# Minibinder replacements against a Chitinophaga DUF7151 protein

The starting binder covered two areas of the target, a DUF7151 domain-containing protein from Chitinophaga. One was the hydrophobic N-terminal segment, and the other was a patch of strands and loops near the C-terminus, with exposed backbone among nonpolar and charged side chains. All structures and binding effects described here were computed, not observed.

Target sequence: MKFHKLLHLFMFVALVSSNLFCNKEQGPQGFNSIIRTTAETAGTNCSNGGYKVESGIDKNNNDILEDFEVTNTSYICNGIDSNEPATLINVSAEPNGDNCSSGGYRIETGTDVNKDGELQASEVTKTTFICSKALSYYAILNQSNTEAPQSTIVENSLELTINWTRISAGKYLGTLSRSIDLEKSIILSTNHQYVKCQFQNDHEILLMNEMGVNFFADGFSNYSLSIKVFN

Starting binder, 81 residues: MSESEKLFVKDVRKNIKKAKKEYEKEYGKIDEEKFAEFFIKKYIEPDKLGNYVFPVGPGKSFELDDKYLDLLYEVWDELMK

Predicted starting complex, target first:
Amino acid sequence: MKFHKLLHLFMFVALVSSNLFCNKEQGPQGFNSIIRTTAETAGTNCSNGGYKVESGIDKNNNDILEDFEVTNTSYICNGIDSNEPATLINVSAEPNGDNCSSGGYRIETGTDVNKDGELQASEVTKTTFICSKALSYYAILNQSNTEAPQSTIVENSLELTINWTRISAGKYLGTLSRSIDLEKSIILSTNHQYVKCQFQNDHEILLMNEMGVNFFADGFSNYSLSIKVFN
Amino acid sequence: MSESEKLFVKDVRKNIKKAKKEYEKEYGKIDEEKFAEFFIKKYIEPDKLGNYVFPVGPGKSFELDDKYLDLLYEVWDELMK
């Protein structure tokens, strides 16, 4: 038919694209006993000050040990001889880099030579790292009218930016500020009936609001996008 | 047919009939080849990914894969007899 030929010619210049879809779910958490450590000033419990160590069960689930939850109290007191240097531990954040490719914690130990209760860099004798296994991008997306989706960042240890554009009704392209290693990356999405996401390639994400087979529509709210890149 | 396919066929019929009235008002008697060009230019849109879409309202469209193209051809052939 003449129409069929003409439409095929019109569509001859079409660009080729590929599509991948992703979805995953997470499970619930449980309860723990907890420990609270606070400074203890010099007094009847510790004549040179120290630390009060309290333990109990977090009965109201606020991740804080309340006074009424305490079941045991112990003291770790400073020594009497001011010439006995203490061993100190310092824990700090370690950014992503050569020591931890996905960030983590730096644990430094040494002797408090100047006896100020703090571990100076010159006093450090050992450094150890506890590294994270992944970096994350968490955002909430909302889309209305013919606008590109708007993102609210919840967490971004990946230090990514995603530039969203509207391709057509119900189709949106997110361009990452850099390429990521797809073999070590996952996209997770929350419970939206029609909204789906996928990597197009190592720097582009296709987000689709498909209300029926091949039927796309604008308009969605509170879509949770989660990207993790594992080391 | 799926519900989306039924809706698409309905919208294609509606748009072809609307396009016939628009074409006749502007150009007069329908020449099938010229009308086909008119319909394609007005009712079928490429997107930035190289797909083609058939818009059906504010913020709503169908993507024209091989199956939806076949449905479009069937409705066209029916109405242009």

The binder met the first area mainly through its second and third helices, and the second largely through its third strand. Each trial was compared with the parent sequence, meaning the best design up to that point. All replacements were in the binder.

## Trial 1: p.Ser4Ile and p.Trp76Phe

When p.Ser4Ile and p.Trp76Phe were applied, predicted binding went up. In the first helix, Ser4 had touched target Val213 and hydrogen-bonded to its backbone, whereas Ile4 rested against target Phe215. Phe76 kept the tryptophan's contact with target Phe3. A branched hydrocarbon suits an aromatic neighbour, which may explain the gain, though neither change was isolated. Both were carried forward.

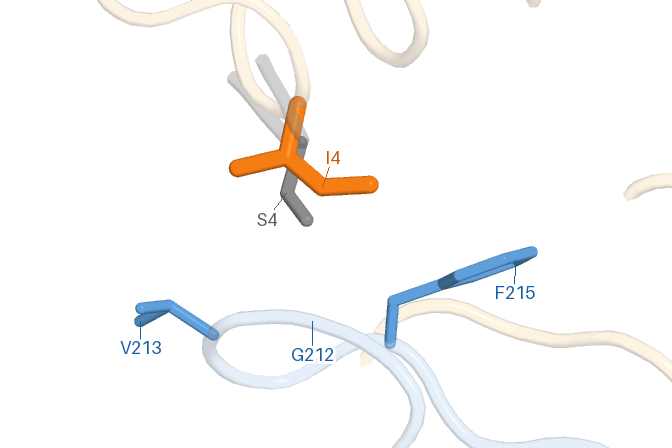
The p.Ser4Ile site with target Gly212, Val213 and Phe215, showing the old side chain in gray, the new in orange and the target in blue. Only one of the repeated predictions is pictured each time, with dashes for its possible hydrogen bonds; only those that persist from model to model count as bonds in the text.

## Trial 2: p.Pro46Arg and p.Ser61Glu

With p.Pro46Arg and p.Ser61Glu, the modelled complex seemed more loosely bound. Position 46 had no lasting target contact as either residue. In the third strand, Glu61 kept the backbone pairing with target Phe216, added a hydrogen bond to target Ser168 and touched target Ala169. Binder Lys48 gained contact with target Ile167 as Asp47 lost it. These contacts did not explain the decline, and the pair was dropped.

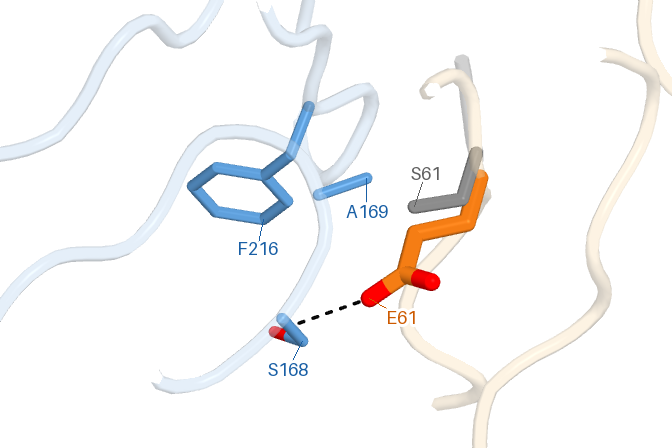
The p.Ser61Glu site with target Ser168, Ala169 and Phe216.

## Trial 3: p.Asp47Phe and p.Tyr73Arg

The predicted outcome of p.Asp47Phe and p.Tyr73Arg was a large loss of binding. No reliable pose emerged. Asp47, in the first strand, had formed a salt bridge with target Lys171, which phenylalanine cannot do. Tyr73, in the third helix, had lain against target Phe3, His4 and Leu7, a mostly nonpolar setting that may disfavor arginine. Neither was kept.

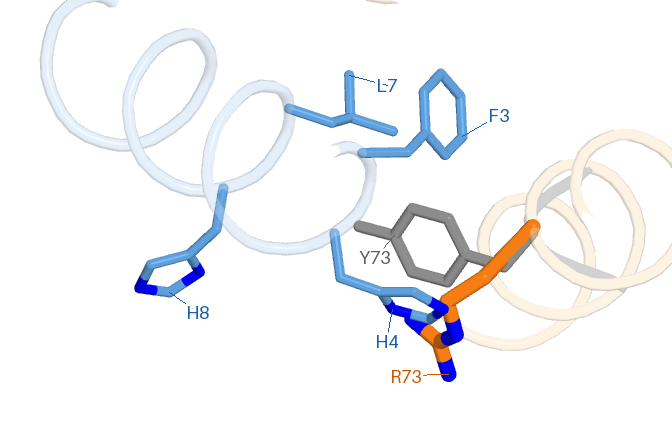
The p.Tyr73Arg variant laid onto the parent pose, with target Phe3, His4, Leu7 and His8.

## Trial 4: p.Asp47Asn and p.Ser61Val

The computed affinity of the p.Asp47Asn and p.Ser61Val variant rose above that of the parent sequence. Asn47 gave up the salt bridge to target Lys171, stayed against target Ile167 and hydrogen-bonded to target Ser168. Val61 kept the backbone pairing with target Phe216 and added contact with target Ala169. Valine favors strands and suits a small nonpolar neighbour, so either change could have helped. Both were carried forward.

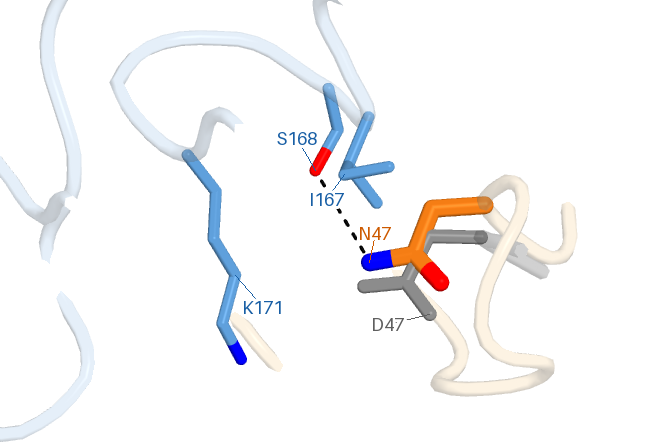
The p.Asp47Asn site with target Ile167, Ser168 and Lys171.

## Trial 5: p.Ala36Leu and p.Phe76Ile

Swapped into the parent sequence, p.Ala36Leu and p.Phe76Ile impaired predicted binding. Both helical positions touched target Phe3 before and after. Elsewhere, binder Tyr73 reached target His8, but binder Leu7 lost target Phe215 and Glu63 packed less against target Asn214. Reshaping the side chains around Phe3 may have disturbed the other patch. The pair was discarded.

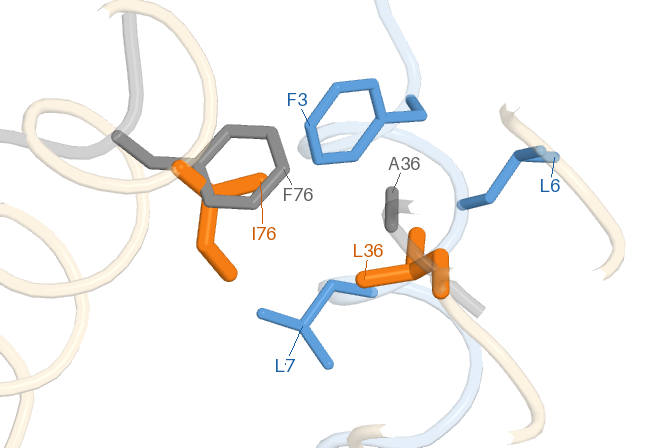
The p.Ala36Leu and p.Phe76Ile sites with target Phe3, Leu6 and Leu7.

## Trial 6: p.Leu64Arg and p.Leu72Met

When p.Leu64Arg and p.Leu72Met were applied, predicted binding fell sharply. Leu64, in a loop, had only grazed target Met11, while helical Leu72 had rested on target Phe3. The variant had no dependable pose. Charge at a formerly nonpolar position may have unsettled the binder itself, but the old contacts explained little. The parent sequence stood.

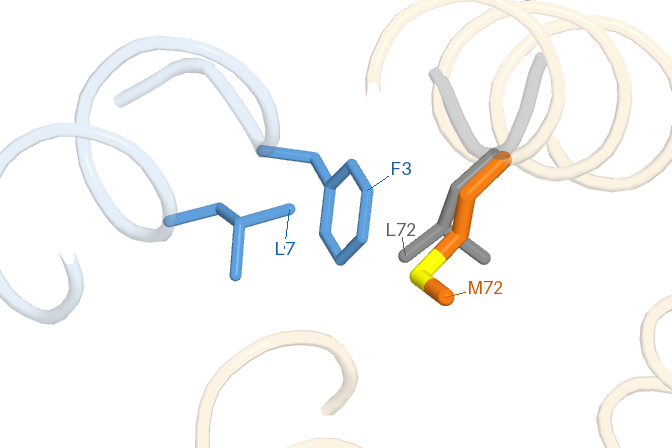
The p.Leu72Met variant laid onto the parent pose, with target Phe3 and Leu7.

## Trial 7: p.Gly50Tyr and p.Asp65His

With p.Gly50Tyr and p.Asp65His, the complex was predicted to be far more loosely bound. Its arrangement was uncertain. Gly50, in the second strand, had made no steady contact, but glycine permits backbone shapes and tight spaces that tyrosine may not. Loop residue Asp65 had hydrogen-bonded to target Asn214, a bond that histidine might not preserve. Neither was kept.

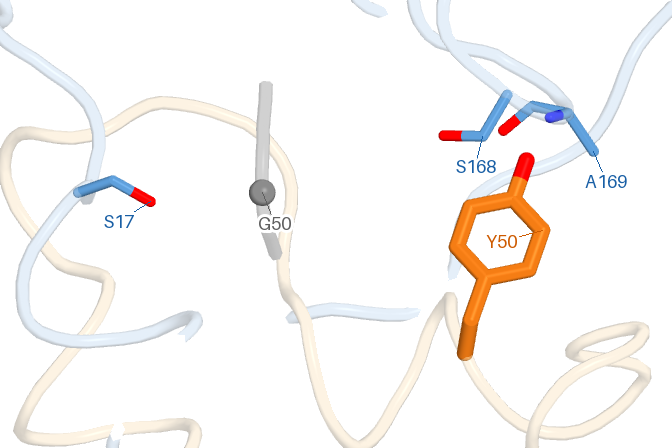
The p.Gly50Tyr variant laid onto the parent pose, with target Ser17, Ser168 and Ala169.

## Trial 8: p.Asn47His, p.Val61Ala, p.Phe62Met and p.Glu63Asp

The computed outcome of p.Asn47His, p.Val61Ala, p.Phe62Met and p.Glu63Asp was a large loss of binding. No pose could be trusted. Asn47 had bonded to target Ser168, while in the third strand Val61 had touched target Ala169, Phe62 had met target Phe215, and Glu63 had formed a salt bridge with target Lys171. Alanine and methionine offer less nonpolar surface, and aspartate has a shorter reach, so several contacts may have weakened together. The set was dropped.

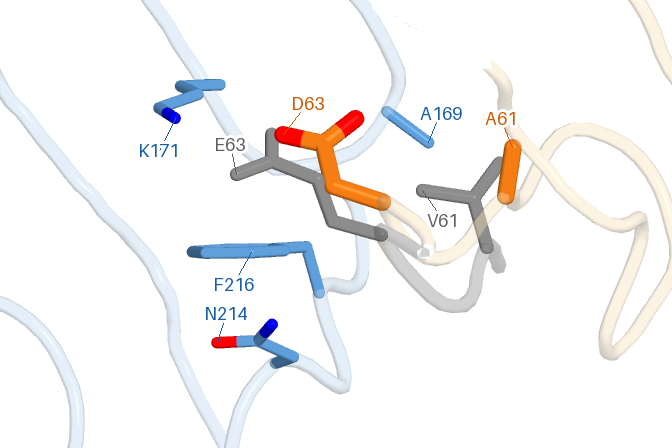
The p.Glu63Asp and p.Val61Ala sites laid onto the parent pose, with target Ala169, Lys171, Asn214 and Phe216.

## Trial 9: p.Val61Trp and p.Leu72Trp

The predicted affinity of the p.Val61Trp and p.Leu72Trp variant sank far below that of the parent sequence. The binder could not be placed with confidence. Val61 had fitted against target Ala169 and Leu72 against target Phe3, and the much larger indole rings may have crowded either site. Both were discarded.

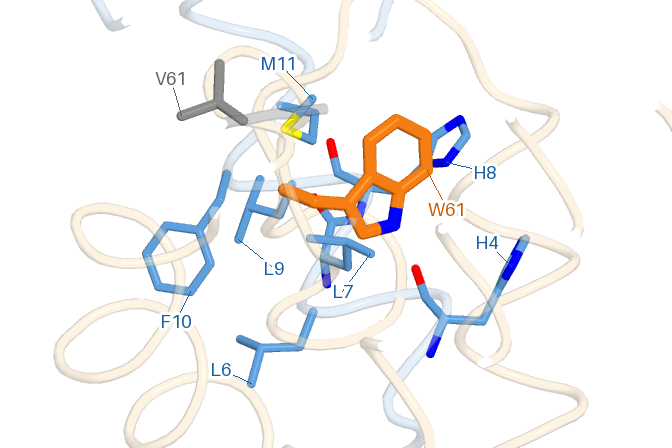
The p.Val61Trp variant laid onto the parent pose, with target His4 and Leu6 through Met11.

## Trial 10: p.Asn47Asp, p.Asn51Glu, p.Tyr73Phe and p.Phe76Trp

Swapped into the parent sequence, p.Asn47Asp, p.Asn51Glu, p.Tyr73Phe and p.Phe76Trp greatly impaired modelled binding. Asp47 regained the salt bridge to target Lys171 but lost target Ser168, and position 51 still only brushed Lys171. Phe73 added target His8 to the tyrosine's contacts, and Trp76 remained on target Phe3. Restoring the salt bridge was not enough, although the contacts did not account for so large a fall. None was kept.

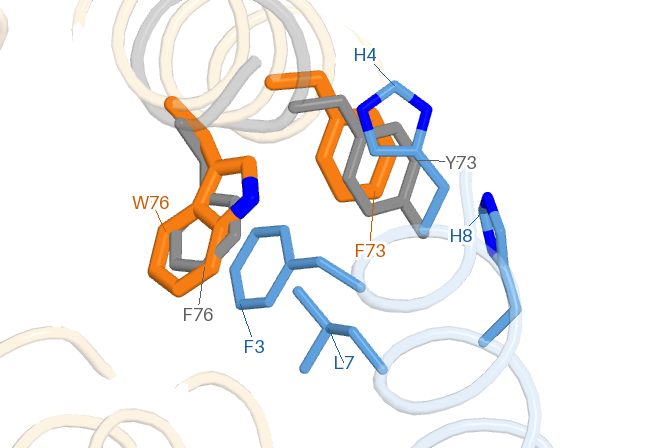
The p.Tyr73Phe and p.Phe76Trp sites with target Phe3, His4, Leu7 and His8.

## Trial 11: p.Ile40Arg and p.Tyr52Asp

When p.Ile40Arg and p.Tyr52Asp were applied, computed binding dropped steeply. No credible pose remained. In the starting complex, helical Ile40 had touched target Phe3, Leu6, Leu7 and Phe10, and strand residue Tyr52 had covered target Phe10, Met11 and Ala14. Charged groups are costly to bury, whether against this segment or within the binder, which may explain the loss. The pair was dropped.

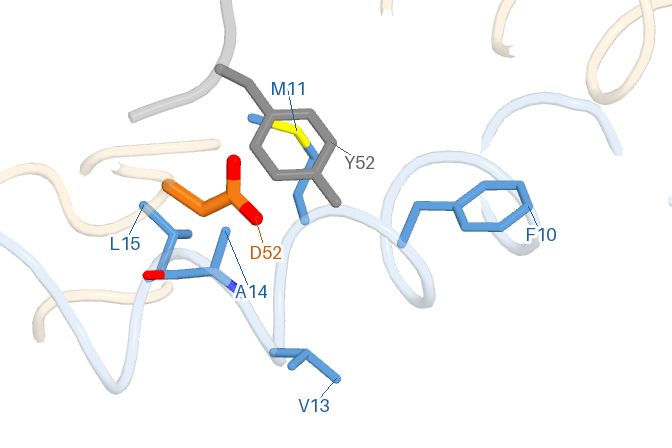
The p.Tyr52Asp variant laid onto the parent pose, with target Phe10, Met11, Val13, Ala14 and Leu15.

## Trial 12: p.Ile4Lys, p.Glu33Leu, p.Tyr68Phe and p.Leu69Lys

With p.Ile4Lys, p.Glu33Leu, p.Tyr68Phe and p.Leu69Lys, the modelled complex seemed much more loosely bound. The pose shifted, and all these positions lost steady contact. Ile4 had touched target Phe215 and Leu69 target Leu7 and Met11, nonpolar partners ill suited to lysine. Glu33 had bonded to the backbone of target Met1 and Tyr68 to that of target Val213, using polar groups that their replacements lacked. The parent sequence stood.

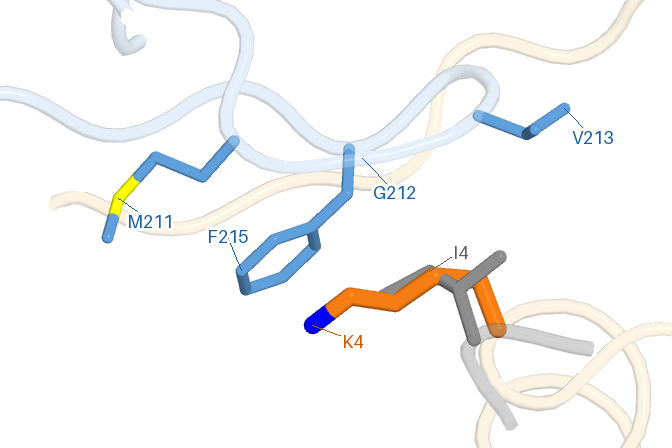
The p.Ile4Lys site with target Met211, Gly212, Val213 and Phe215.

## Trial 13: p.Lys48Asp, p.Gly50Tyr, p.Tyr52Phe and p.Phe62Asn

The predicted outcome of p.Lys48Asp, p.Gly50Tyr, p.Tyr52Phe and p.Phe62Asn was a severe loss of binding. The pose was unresolved. Lys48 had leaned on target Ile167 and Phe62 on target Phe215, and short polar residues would cover these poorly. Phe52 lacked the hydroxyl that could bond to the backbone of target Phe10. Tyrosine again replaced Gly50, but never did so alone, leaving its role unclear. None was kept.

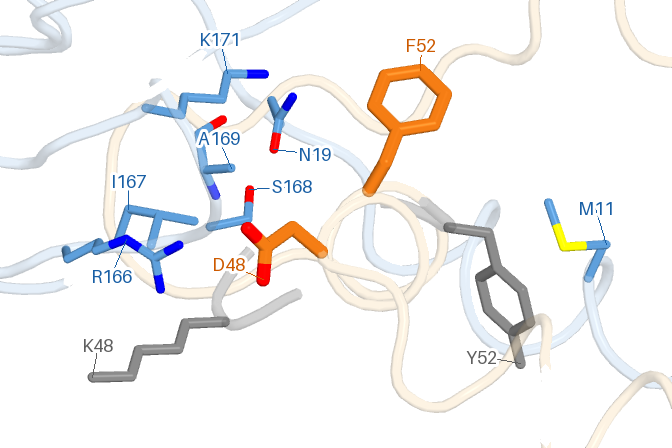
The p.Tyr52Phe and p.Lys48Asp sites laid onto the parent pose, with target Met11, Asn19, Arg166 through Ala169, and Lys171.

## Trial 14: p.Phe39Met and p.Gly59Ala

The computed affinity of the p.Phe39Met and p.Gly59Ala variant sank well below that of the parent sequence. In the second helix, Met39 scarcely reached target Phe3, which Phe39 had packed against. Loop residue Ala59 kept the backbone bond to target Asp218 and added packing there, while the backbone of binder Pro58 bonded to target Arg166. Losing the ring at 39 seemed the likelier cause. Both were discarded.

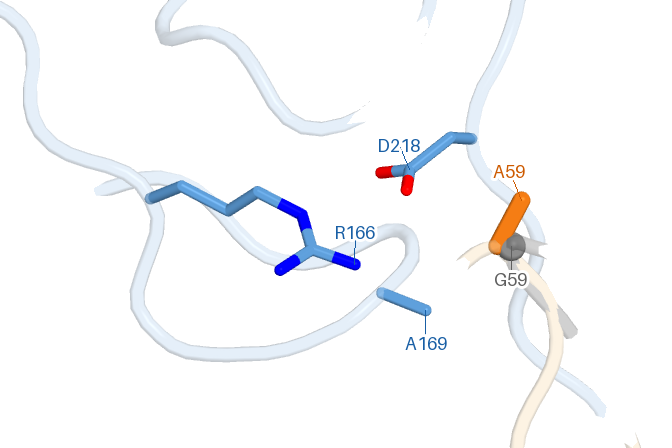
The p.Gly59Ala site with target Arg166, Ala169 and Asp218.

## Trial 15: p.Asp11Asn, p.Glu33Asp, p.Gly59His and p.Leu64Ile

Swapped into the parent sequence, p.Asp11Asn, p.Glu33Asp, p.Gly59His and p.Leu64Ile boosted predicted binding. His59 kept the backbone bond to target Asp218, added a side-chain hydrogen bond to it, and packed against both Asp218 and target Asn145. Binder Pro58 again bonded to target Arg166. Position 11 remained out of contact, Asp33 lost target Met1, and Ile64 no longer grazed target Met11. A ring that can donate a hydrogen bond suits this polar site, making His59 a plausible but unproven source of the gain. All were carried forward.

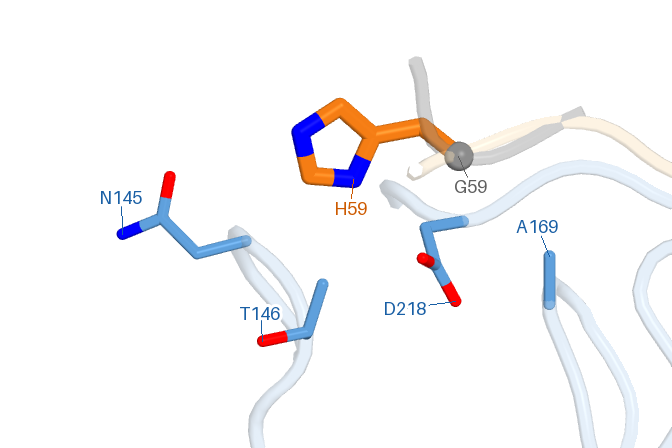
The p.Gly59His site with target Asn145, Thr146, Ala169 and Asp218.

## Trial 16: p.His59Phe and p.Glu63Gly

When p.His59Phe and p.Glu63Gly were applied, predicted binding went down sharply. No convincing pose was found. Phenylalanine could not supply the histidine's hydrogen bond to target Asp218. Glycine removed the carboxylate that had met target Lys171 and may have loosened the backbone pairing with target Asn214. Neither was kept.

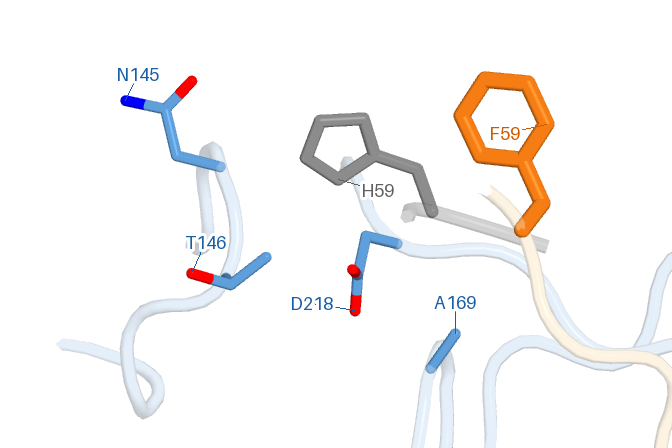
The p.His59Phe variant laid onto the parent pose, with target Asn145, Thr146, Ala169 and Asp218.

## The overall best design

The best design came from trial 15 and was predicted to bind far better than the start. It carried p.Ser4Ile, p.Asp11Asn, p.Glu33Asp, p.Asp47Asn, p.Gly59His, p.Ser61Val, p.Leu64Ile and p.Trp76Phe. Its confidently modelled interface centred on the C-terminal patch and no longer included steady contacts with the N-terminal segment.

Final sequence: MSEIEKLFVKNVRKNIKKAKKEYEKEYGKIDEDKFAEFFIKKYIEPNKLGNYVFPVGPHKVFEIDDKYLDLLYEVFDELMK

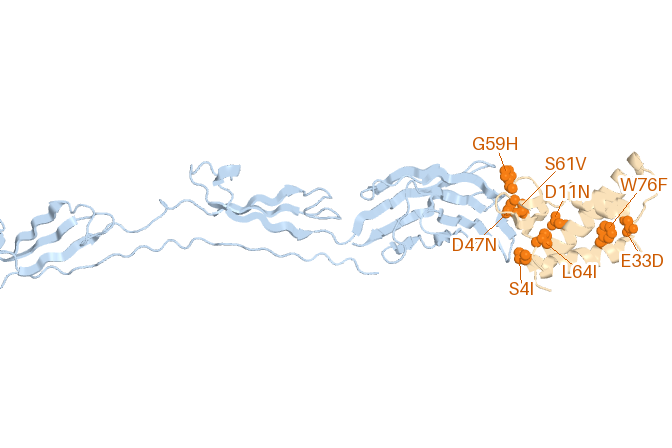
The whole final complex, with the target in pale blue, the binder in pale orange and side chains that differ from the start as orange spheres.

## What the target wants from a binder

The predictions favored backbone pairing of binder positions 59, 61 and 63 with target Asp218, Phe216 and Asn214. Along that stretch, they favored a hydrogen-bonding ring at 59, a compact nonpolar residue at 61 beside target Ala169, and glutamate at 63 to reach target Lys171.

Target Phe215 was best covered by binder Ile4, Leu7, Phe62 and the long side chain of Lys60, and target Ile167 by binder Asn47, Lys48 and Leu49. The preferred polar partners were a neutral amide at 47 for target Ser168, aspartate at 65 for target Asn214, and tyrosine at 68 for the backbone of target Val213.

The predictions disfavored variants with charge at 4, 40, 52, 64, 69 or 73, bulky rings at 50, 61 or 72, loss of the ring at 39 or 62, or a shorter side chain at 63. Because every trial combined replacements, these remained inferences about individual positions, and extra contacts alone did not ensure better predicted binding.